Notes on a minibinder for UbiE

The surface in question is a patch of strands and loops, bordered by helices, where nonpolar side chains mix with charged ones. It belongs to UbiE, the ubiquinone/menaquinone biosynthesis C-methyltransferase from Pseudomonadota. Every structure here is model-generated, and every binding effect is predicted from those models rather than measured.

Target sequence: MDKTTHFGFKTVNEDDKAGRVAEVFHSVAKKYDVMNDLMSGGLHRIWKHFTLSTAGVRPGMKVLDIAGGTGDLARGWKKRVGKTGEVWLTDINSSMLTVGRDRLLDEGMILPVAIADAEKLPFPDSHFDLVSVAFGLRNMTHKDQALKEMCRVLKPGGKLLVLEFSKVWTPLKPVYDLYSFKALPLMGKLVARDADSYQYLAESIRMHPDQDTLKDMMLEAGFGKVDYHNLSAGVVALHKGYKL

Starting binder: MKKKLKLITVEIETPDGERHDMELFDVEDIKIEEDEDGISVIIKNENFSLTYSAENVKSIEIIEEKEVD

Here is the predicted structure of the unmutated complex.
């Protein structure tokens, strides 16, 4: 029997989820910054800056940016690791990866780039000092498998950073739900002419594990210590997992 | 000098028998080295180097090759 998973609130076959996710991101690939601004109310740049500033990345480190999209984090990592460091930009979606690669090239940054599935990372064991995934984990079919792979490719002493939408402080939830399920799809229809893709994104946030559940999933994947920071009253959380 | 950059598909097998693959851009060199621990496959350019045990590499296929400079 086929395994099932979620596409937003719909139950679908796992093979169908990858295709449906690809359709969503293809539709908005060229307007990715606009979509991030709409989903975050413009705050995603601040959340990414916090991630970069608190990561402790040093010159010479090897960094893997998974589901790197348009290259925002990879840019920040490359500046911090310097010429002796290594930053990989990876994504399963070739359209997003092309935008990110081209953007970085325009800024004079040349990074190794690979189209890869985060659930089946094609990298050697213990290769990276740091792995990051920003606004990508919620879309993965087998989050537990992806976390295990992220742990596998990290060196002992390395860390995983997960920046992702999470559980909002309960008193704000009604307002946030109205924005996410009504305002955001409407703006997506008017700006990107694709309300369904924005509806999916709002729903995928609700199906994603909350802060403590994700912490437990990271511990089960092999991380020896996991902390997290709530950002914007829990709209986003930054989890830091350490491979001991 | 002119460089030849390759787009490749790499397929590896992890110890649990699962197949992992990628399309990897801008590869300059693919080398096979032997030492006392066995045979390694090294895939690299100026900006990265990946080293695999050869027993874990199931295939490497060159999709495109082009000169730059």
């Amino acid at each position: 029997m086929d395994k099932t998973t979620h596409f937003g609130f719909k139950t679908v076959n796992e093979d169908d989820k990858a295709g449906r996710v690809a359709e969503v991101f293809h539709s908005v690939a060229k307007k990715y910054d606009v979509m991030n601004d709409l989903m975050s109310g413009g705050l995603h740049r601040i959340w990414k800056h916090f991630t970069l500033s608190t990561a402790g990345v040093r010159p010479g480190m090897k960094v893997l940016d998974i589901a790197g999209g348009t290259g925002d984090l990879a840019r920040g990592w490359k500046k911090r690791v310097g010429k002796t460091g290594e930053v990989w930009l990876t994504d399963i979606n070739s359209s997003m990866l092309t935008v990110g690669r081209d953007r970085l090239l325009d800024e004079g940054m040349i990074l190794p780039v690979a189209i890869a599935d985060a659930e089946k990372l094609p990298f050697p064991d213990s290769h990276f000092d740091l792995v990051s995934v920003a606004f990508g984990l919620r879309n993965m079919t087998h989050k537990d498998q992806a976390l295990k792979e992220m742990c596998r490719v990290l060196k002992p002493g390395g860390k995983l950073l997960v920046l992702e939408f999470s559980k909002v402080w309960t008193p704000l939830k009604p307002v946030y739900d109205l924005y996410s399920f009504k305002a955001l799809p409407l703006m997506g229809k008017l700006v990107a002419r694709d309300a369904d893709s924005y509806q999916y994104l709002a729903e995928s946030i609700r199906m994603h594990p909350d802060q403590d559940t994700l912490k437990d999933m990271m511990l089960e994947a092999g991380f020896g210590k996991v902390d997290y920071h709530n950002l914007s009253a829990g709209v986003v959380a930054l989890h830091k997992g350490y491979k001991l | 000098m002119k460089k030849k950059l390759k787009l490749i598909t790499v397929e590896i097998e992890t110890p649990d028998g699962e197949r992992h693959d990628m399309e990897l851009f801008d590869v300059e060199d693919i080398k096979i080295e032997e030492d006392e621990d066995g045979i390694s496959v090294i895939i690299k350019n100026e900006n990265f180097s990946l080293t695999y045990s050869a027993e874990n590499v199931k295939s490497i296929e060159i999709i495109e090759e082009k000169e730059v400079d």

Each mutant is built on the baseline, the best design so far, and compared with it. Residues belong to the binder unless marked as the target's.

The first mutant is D26I, on strand 2. The starting binder has no reliable pose, so the aspartate's partners are unknown. I'd call D26I a predicted loser for binding. The mutant's pose is also uncertain, leaving no contacts to explain the result.

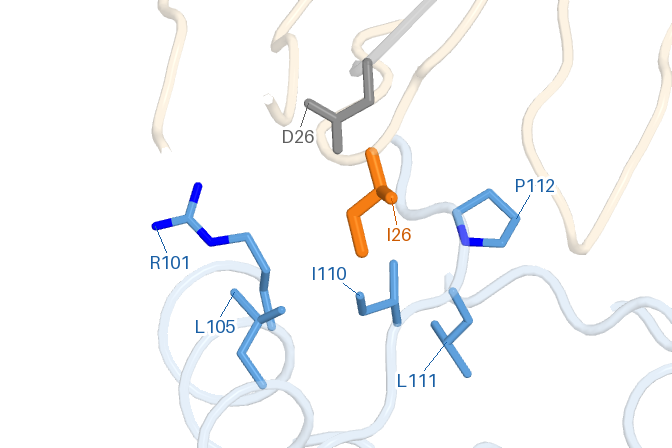
D26I near target R101, L105, I110 and P112, with the old side chain gray, the new one orange and target residues blue. The close-ups each come from a single predicted structure, whose polar contacts are dashed; the description keeps to bonds found in a majority of the models.

F48H replaces a strand 4 phenylalanine, again with no known partners. It is likely a setback. The binder stays unplaced, so any preference for the less polar ring is a guess.

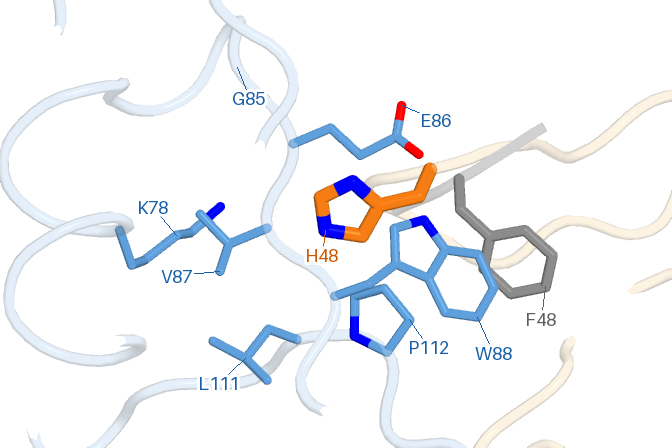
F48H near target E86, W88 and P112.

L24H and Y52W change strands 2 and 4, where contacts are likewise undefined. Relative to the baseline, the pair gives a poorer predicted binder. No clear pose emerges, and I can't divide the blame.

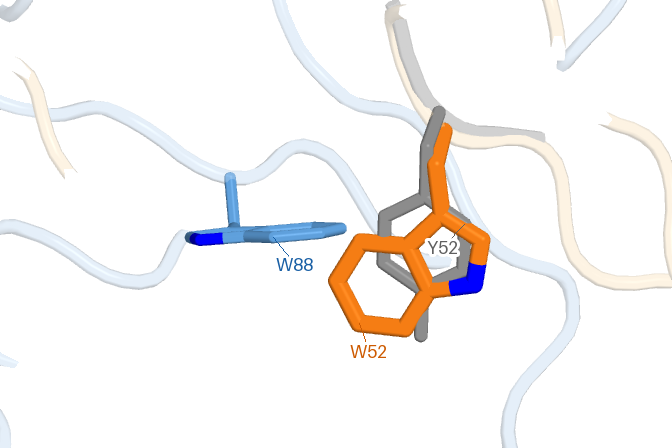
Y52W beside target W88, with the old binder laid onto the new pose.

T14L replaces a small polar residue on strand 1 that has no assignable contacts. I'd call it a big winner for predicted binding, and it becomes the baseline. The binder now takes a definite pose, with L14 grazing target R152. Leucine may reach the arginine's hydrocarbon stem, though so light a touch hardly explains so large a gain.

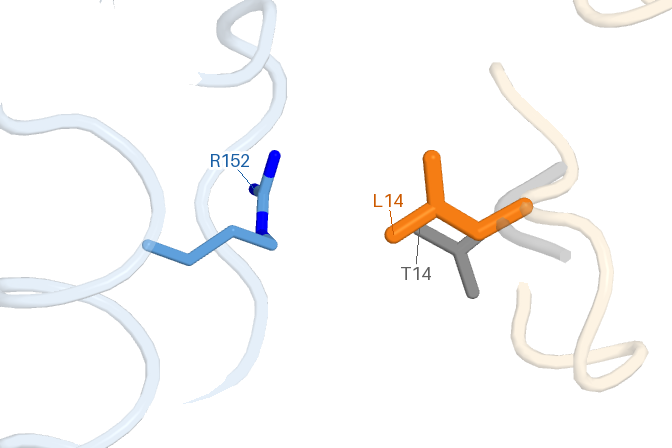
T14L beside target R152, with the old binder laid onto the new pose.

E23I alters a strand 2 residue that rests against target I115 and shares a backbone hydrogen bond with it. The swap is likely an improvement, and it is kept. Both contacts persist, and F25 gains packing against target R101. Isoleucine favors strands and probably suits a nonpolar neighbor better than glutamate does.

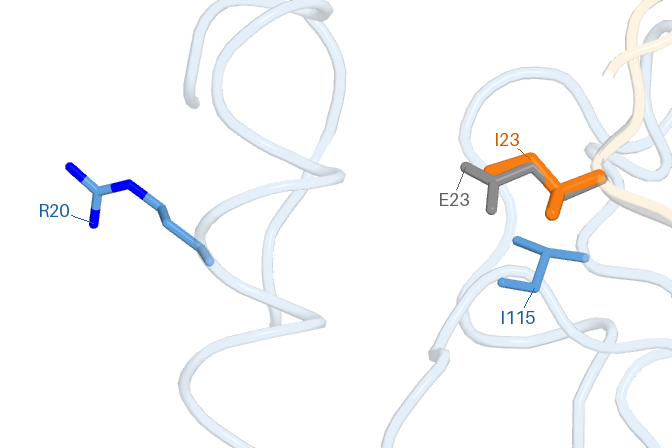
E23I with target R20 and I115.

H20N replaces a strand 2 histidine that lies against target K120, L121 and P122, hydrogen bonding to the backbone of the first two and to target E149. Against the baseline, the modelled binder is far poorer. Its pose becomes uncertain. In this background, the smaller asparagine may be unable to sustain that network.

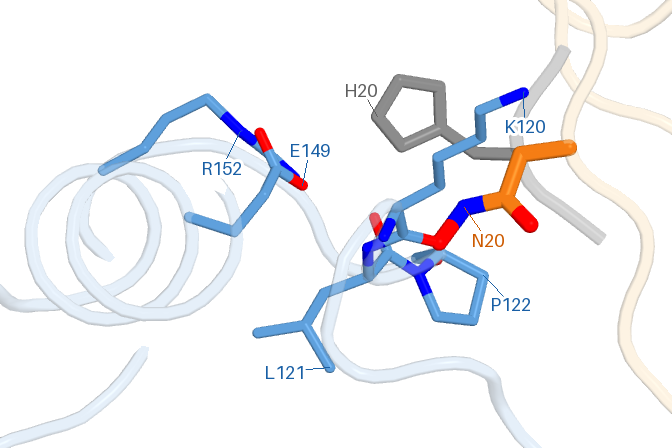
H20N among target K120, L121, P122 and E149.

P15A changes a loop proline with no lasting target contact. I'd call it a heavy loser for predicted binding. Alanine finds no partner either, but the binder shifts: M22 meets target W88 and L50 meets target P124, while H20 loses its hold on target L121 and its hydrogen bond to target E149. Proline's rigidity may help position H20.

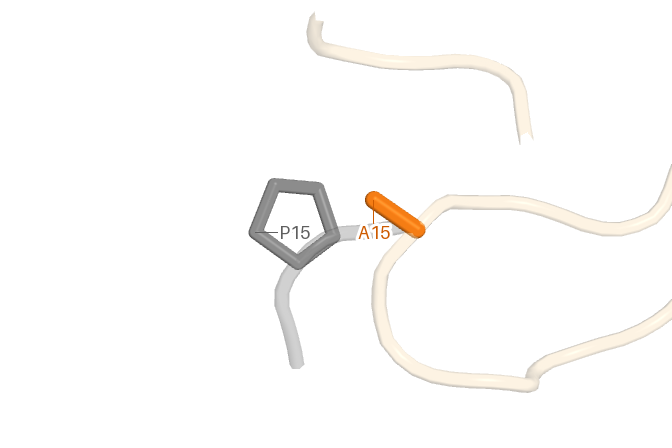
P15A, with the old binder laid onto the new pose and no target residue close enough to draw.

L14V shortens the leucine that brushes target L121 and R152. This is likely a major setback. Valine grazes only the arginine, E18 loses a salt bridge to target K120, and M22 leaves target A114. Valine branches close to the backbone, like the original threonine, which suggests that leucine's reach matters.

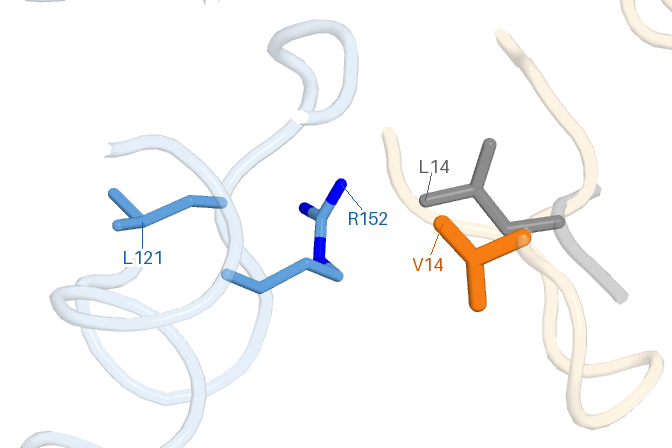
L14V with target L121 and R152.

V10I, H20N and N47E come together. V10 has no stable partner, H20 holds its hydrogen bond network, and loop residue N47 skims target E86, I110 and P112. Relative to the baseline, predicted binding is much poorer. No dependable pose remains. H20N is the natural suspect given its result alone, though the others may contribute.

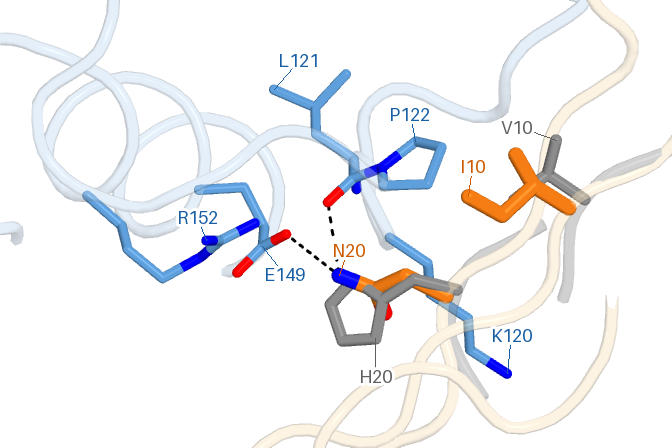
H20N and V10I, with target K120, L121, P122 and E149.

The next mutant combines N47E with D21P and T51P. All three old residues make only light contact: N47 as before, D21 with target I115, A116, K120 and P122, and T51 with target P124. I'd call the set neutral for predicted binding, and the baseline stands. E47 forms a salt bridge with target K78 and leans on target I110. L50 gains target P124, while M22 loses target A114, so gains and losses may cancel.

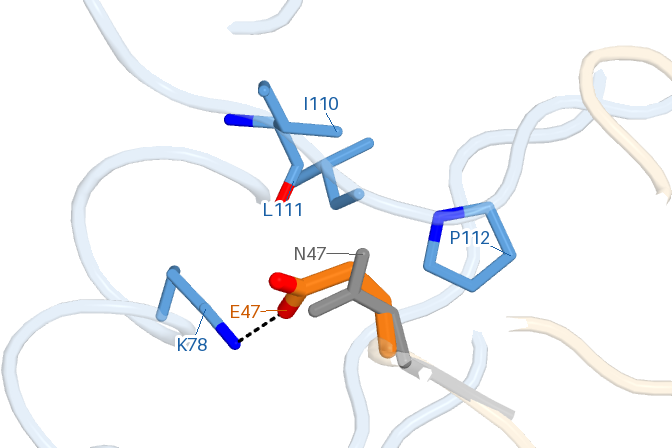
N47E with target K78, I110 and P112.

L14H and L24K replace two leucines, the first grazing target L121 and R152, the second resting on target W88. The pair is likely a severe setback. The binder can no longer be placed reliably. Losing nonpolar packing against the tryptophan is a plausible cause, but neither swap is isolated.

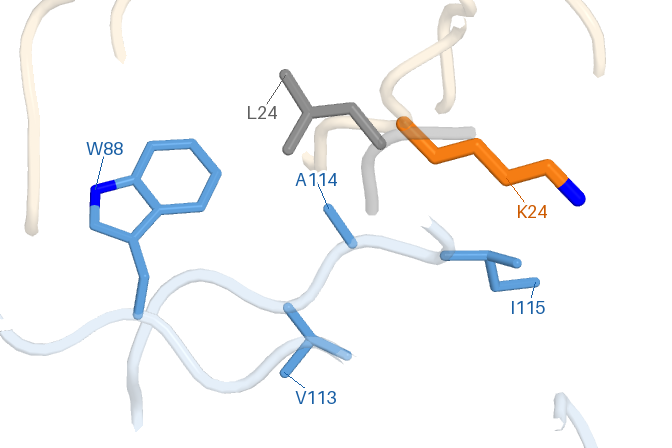
L24K laid onto the earlier pose, near target W88, V113, A114 and I115.

L24A and L50E both alter leucines that touch target W88, and L50 also meets target F123 and H127. Compared with the baseline, this makes a far poorer computed binder. There is no settled pose. Trimming one leucine and putting a charge in place of the other probably leaves this aromatic patch badly covered.

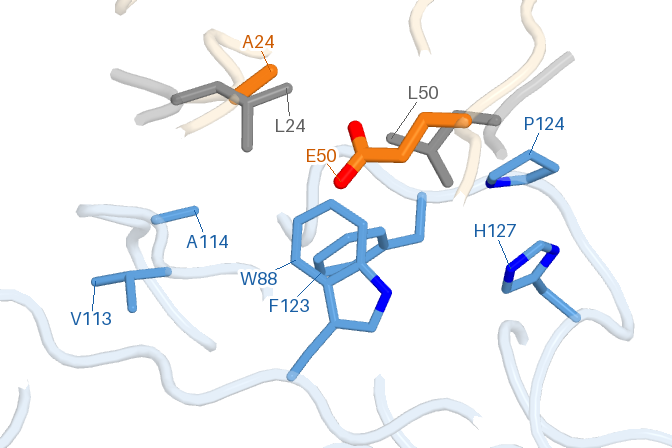
L50E and L24A laid onto the earlier pose, near target W88, A114, F123 and H127.

D21L and N47D change two residues with glancing contacts, around target I115 and I110 respectively. I'd call the pair a big loser for expected binding. The pose becomes undefined, and the faint old contacts don't explain why.

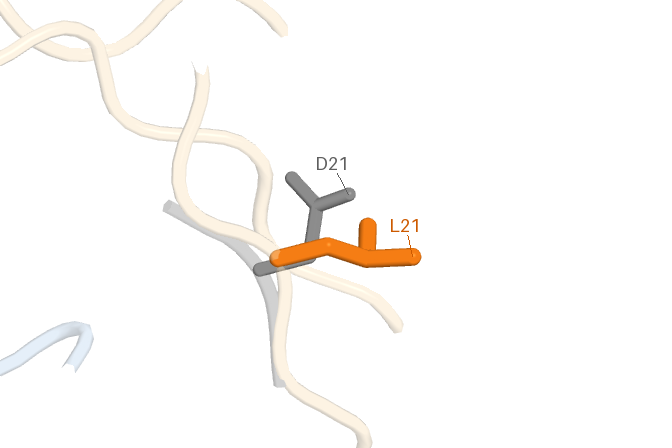
D21L, with no target residue close enough to draw.

D21K, I43L and K66R change that same aspartate and two residues, on strands 3 and 5, that lack steady target partners. The trio is likely an improvement and is carried forward. K21 keeps the same light contacts, L43 still has none, and R66 sits near the like charge of target R101. Elsewhere, N47 settles against target I110 and L50 against target P124. The benefit may be indirect, and no single swap can claim it.

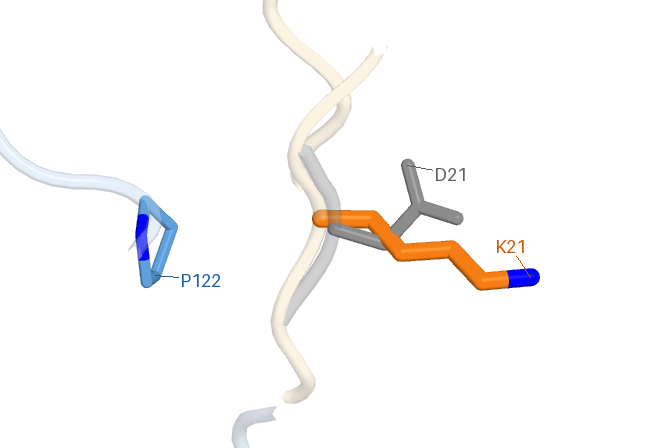
D21K beside target P122.

M22G and T51P replace a methionine lying against target A114 and P122 and a threonine skimming target P124. Relative to the baseline, they make a better predicted binder, and both stay. G22 only brushes target I115 and P122, as P51 does target P124 and H127. New packing joins L14 to target R152, H20 to target E149 and F48 to target E86. H20 gives up its hydrogen bond to target K120 and its packing with target P122, and N47 eases off target I110. Removing the methionine may let its neighbors reseat, but neither swap is tested alone.

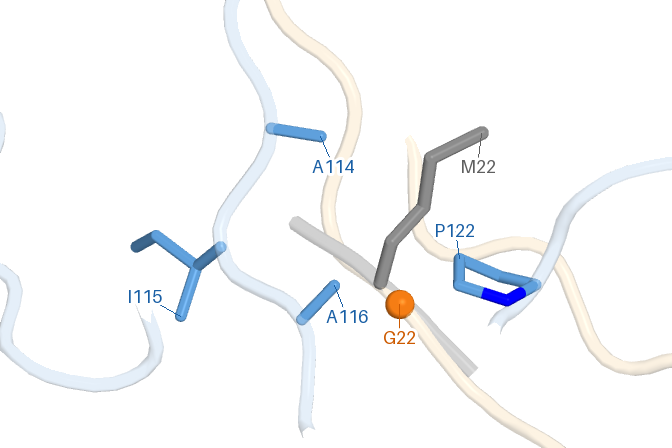
M22G with target A114, I115, A116 and P122.

F25A removes a strand 2 ring that covers target V113 and I115, at a residue whose backbone hydrogen bonds to that of target V113. I'd call it a loser by a wide margin for predicted binding. The backbone bond survives, but the packing disappears and the binder shifts, bringing L50 against target P124. Strand pairing apparently needs nonpolar bulk beside it.

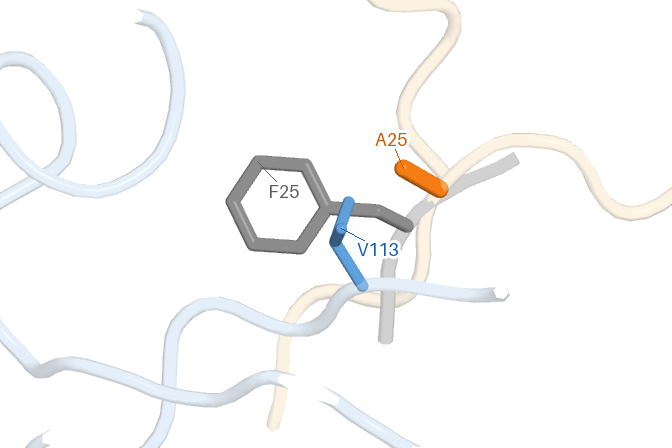
F25A beside target V113, with the old binder laid onto the new pose.

H20N, D35T and N47E form the next mutant. H20 now packs against target K120, L121 and E149, hydrogen bonding to the latter two. D35 has no regular partner, and N47 skims target G85, E86, I110 and P112. The set is likely a wash and is not kept. N20 retains both hydrogen bonds, T35 stays unengaged, and E47 forms a salt bridge to target K78 while touching target I110 and P112. Asparagine may fit this baseline better than the earlier one, or the other swaps may offset its cost.

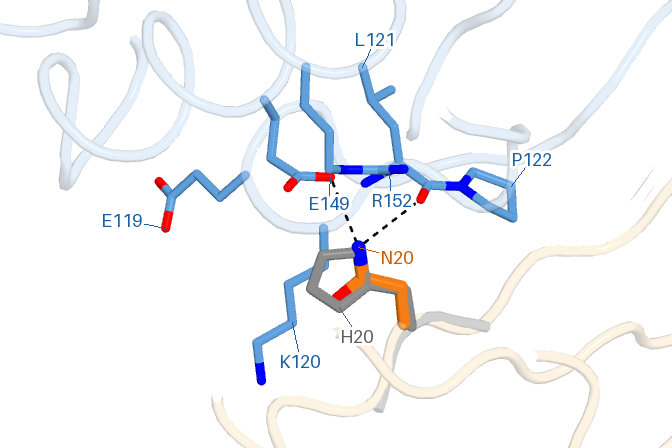
H20N among target E119, K120, L121 and E149.

The best design overall carries T14L, D21K, M22G, E23I, I43L, T51P and K66R. It has a confidently modelled interface and is predicted to bind far better than the start.

Final binder: MKKKLKLITVEIELPDGERHKGILFDVEDIKIEEDEDGISVILKNENFSLPYSAENVKSIEIIEEREVD

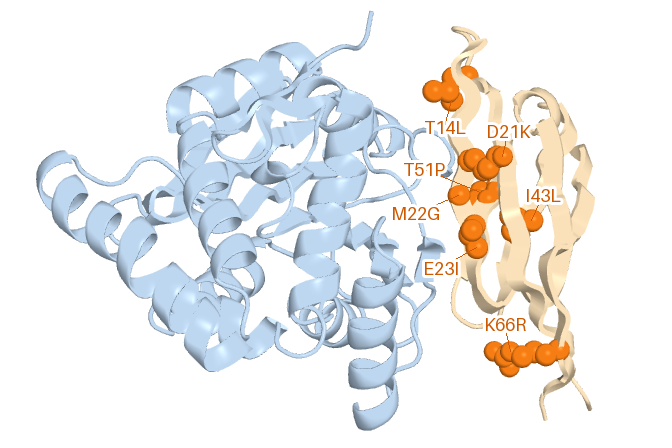
The final complex, with the target pale blue, the binder pale orange and side chains that differ from the start as orange spheres.

The predictions favor a binder strand that pairs its backbone with target V113 and I115 and covers them with nonpolar side chains, here I23 and F25. They also favor hydrophobic or aromatic residues at 24, 48 and 50, around target W88. I12 and Y52 extend the modelled interface over target P122, while D26 forms a salt bridge with target R101. Near target L121, E149 and R152, the preferred set is leucine at 14, proline at 15 and a hydrogen-bonding side chain at 20, most dependably histidine.

The models argue against shortening L14, relaxing P15 to alanine or stripping the ring from F25. Small or charged residues facing target W88 also look risky, though that evidence comes from paired swaps. A salt bridge from position 47 to target K78 brings no net predicted gain in the combinations tried, so preserving the paired strand, its nonpolar cover and the hydrogen bonds at position 20 comes first.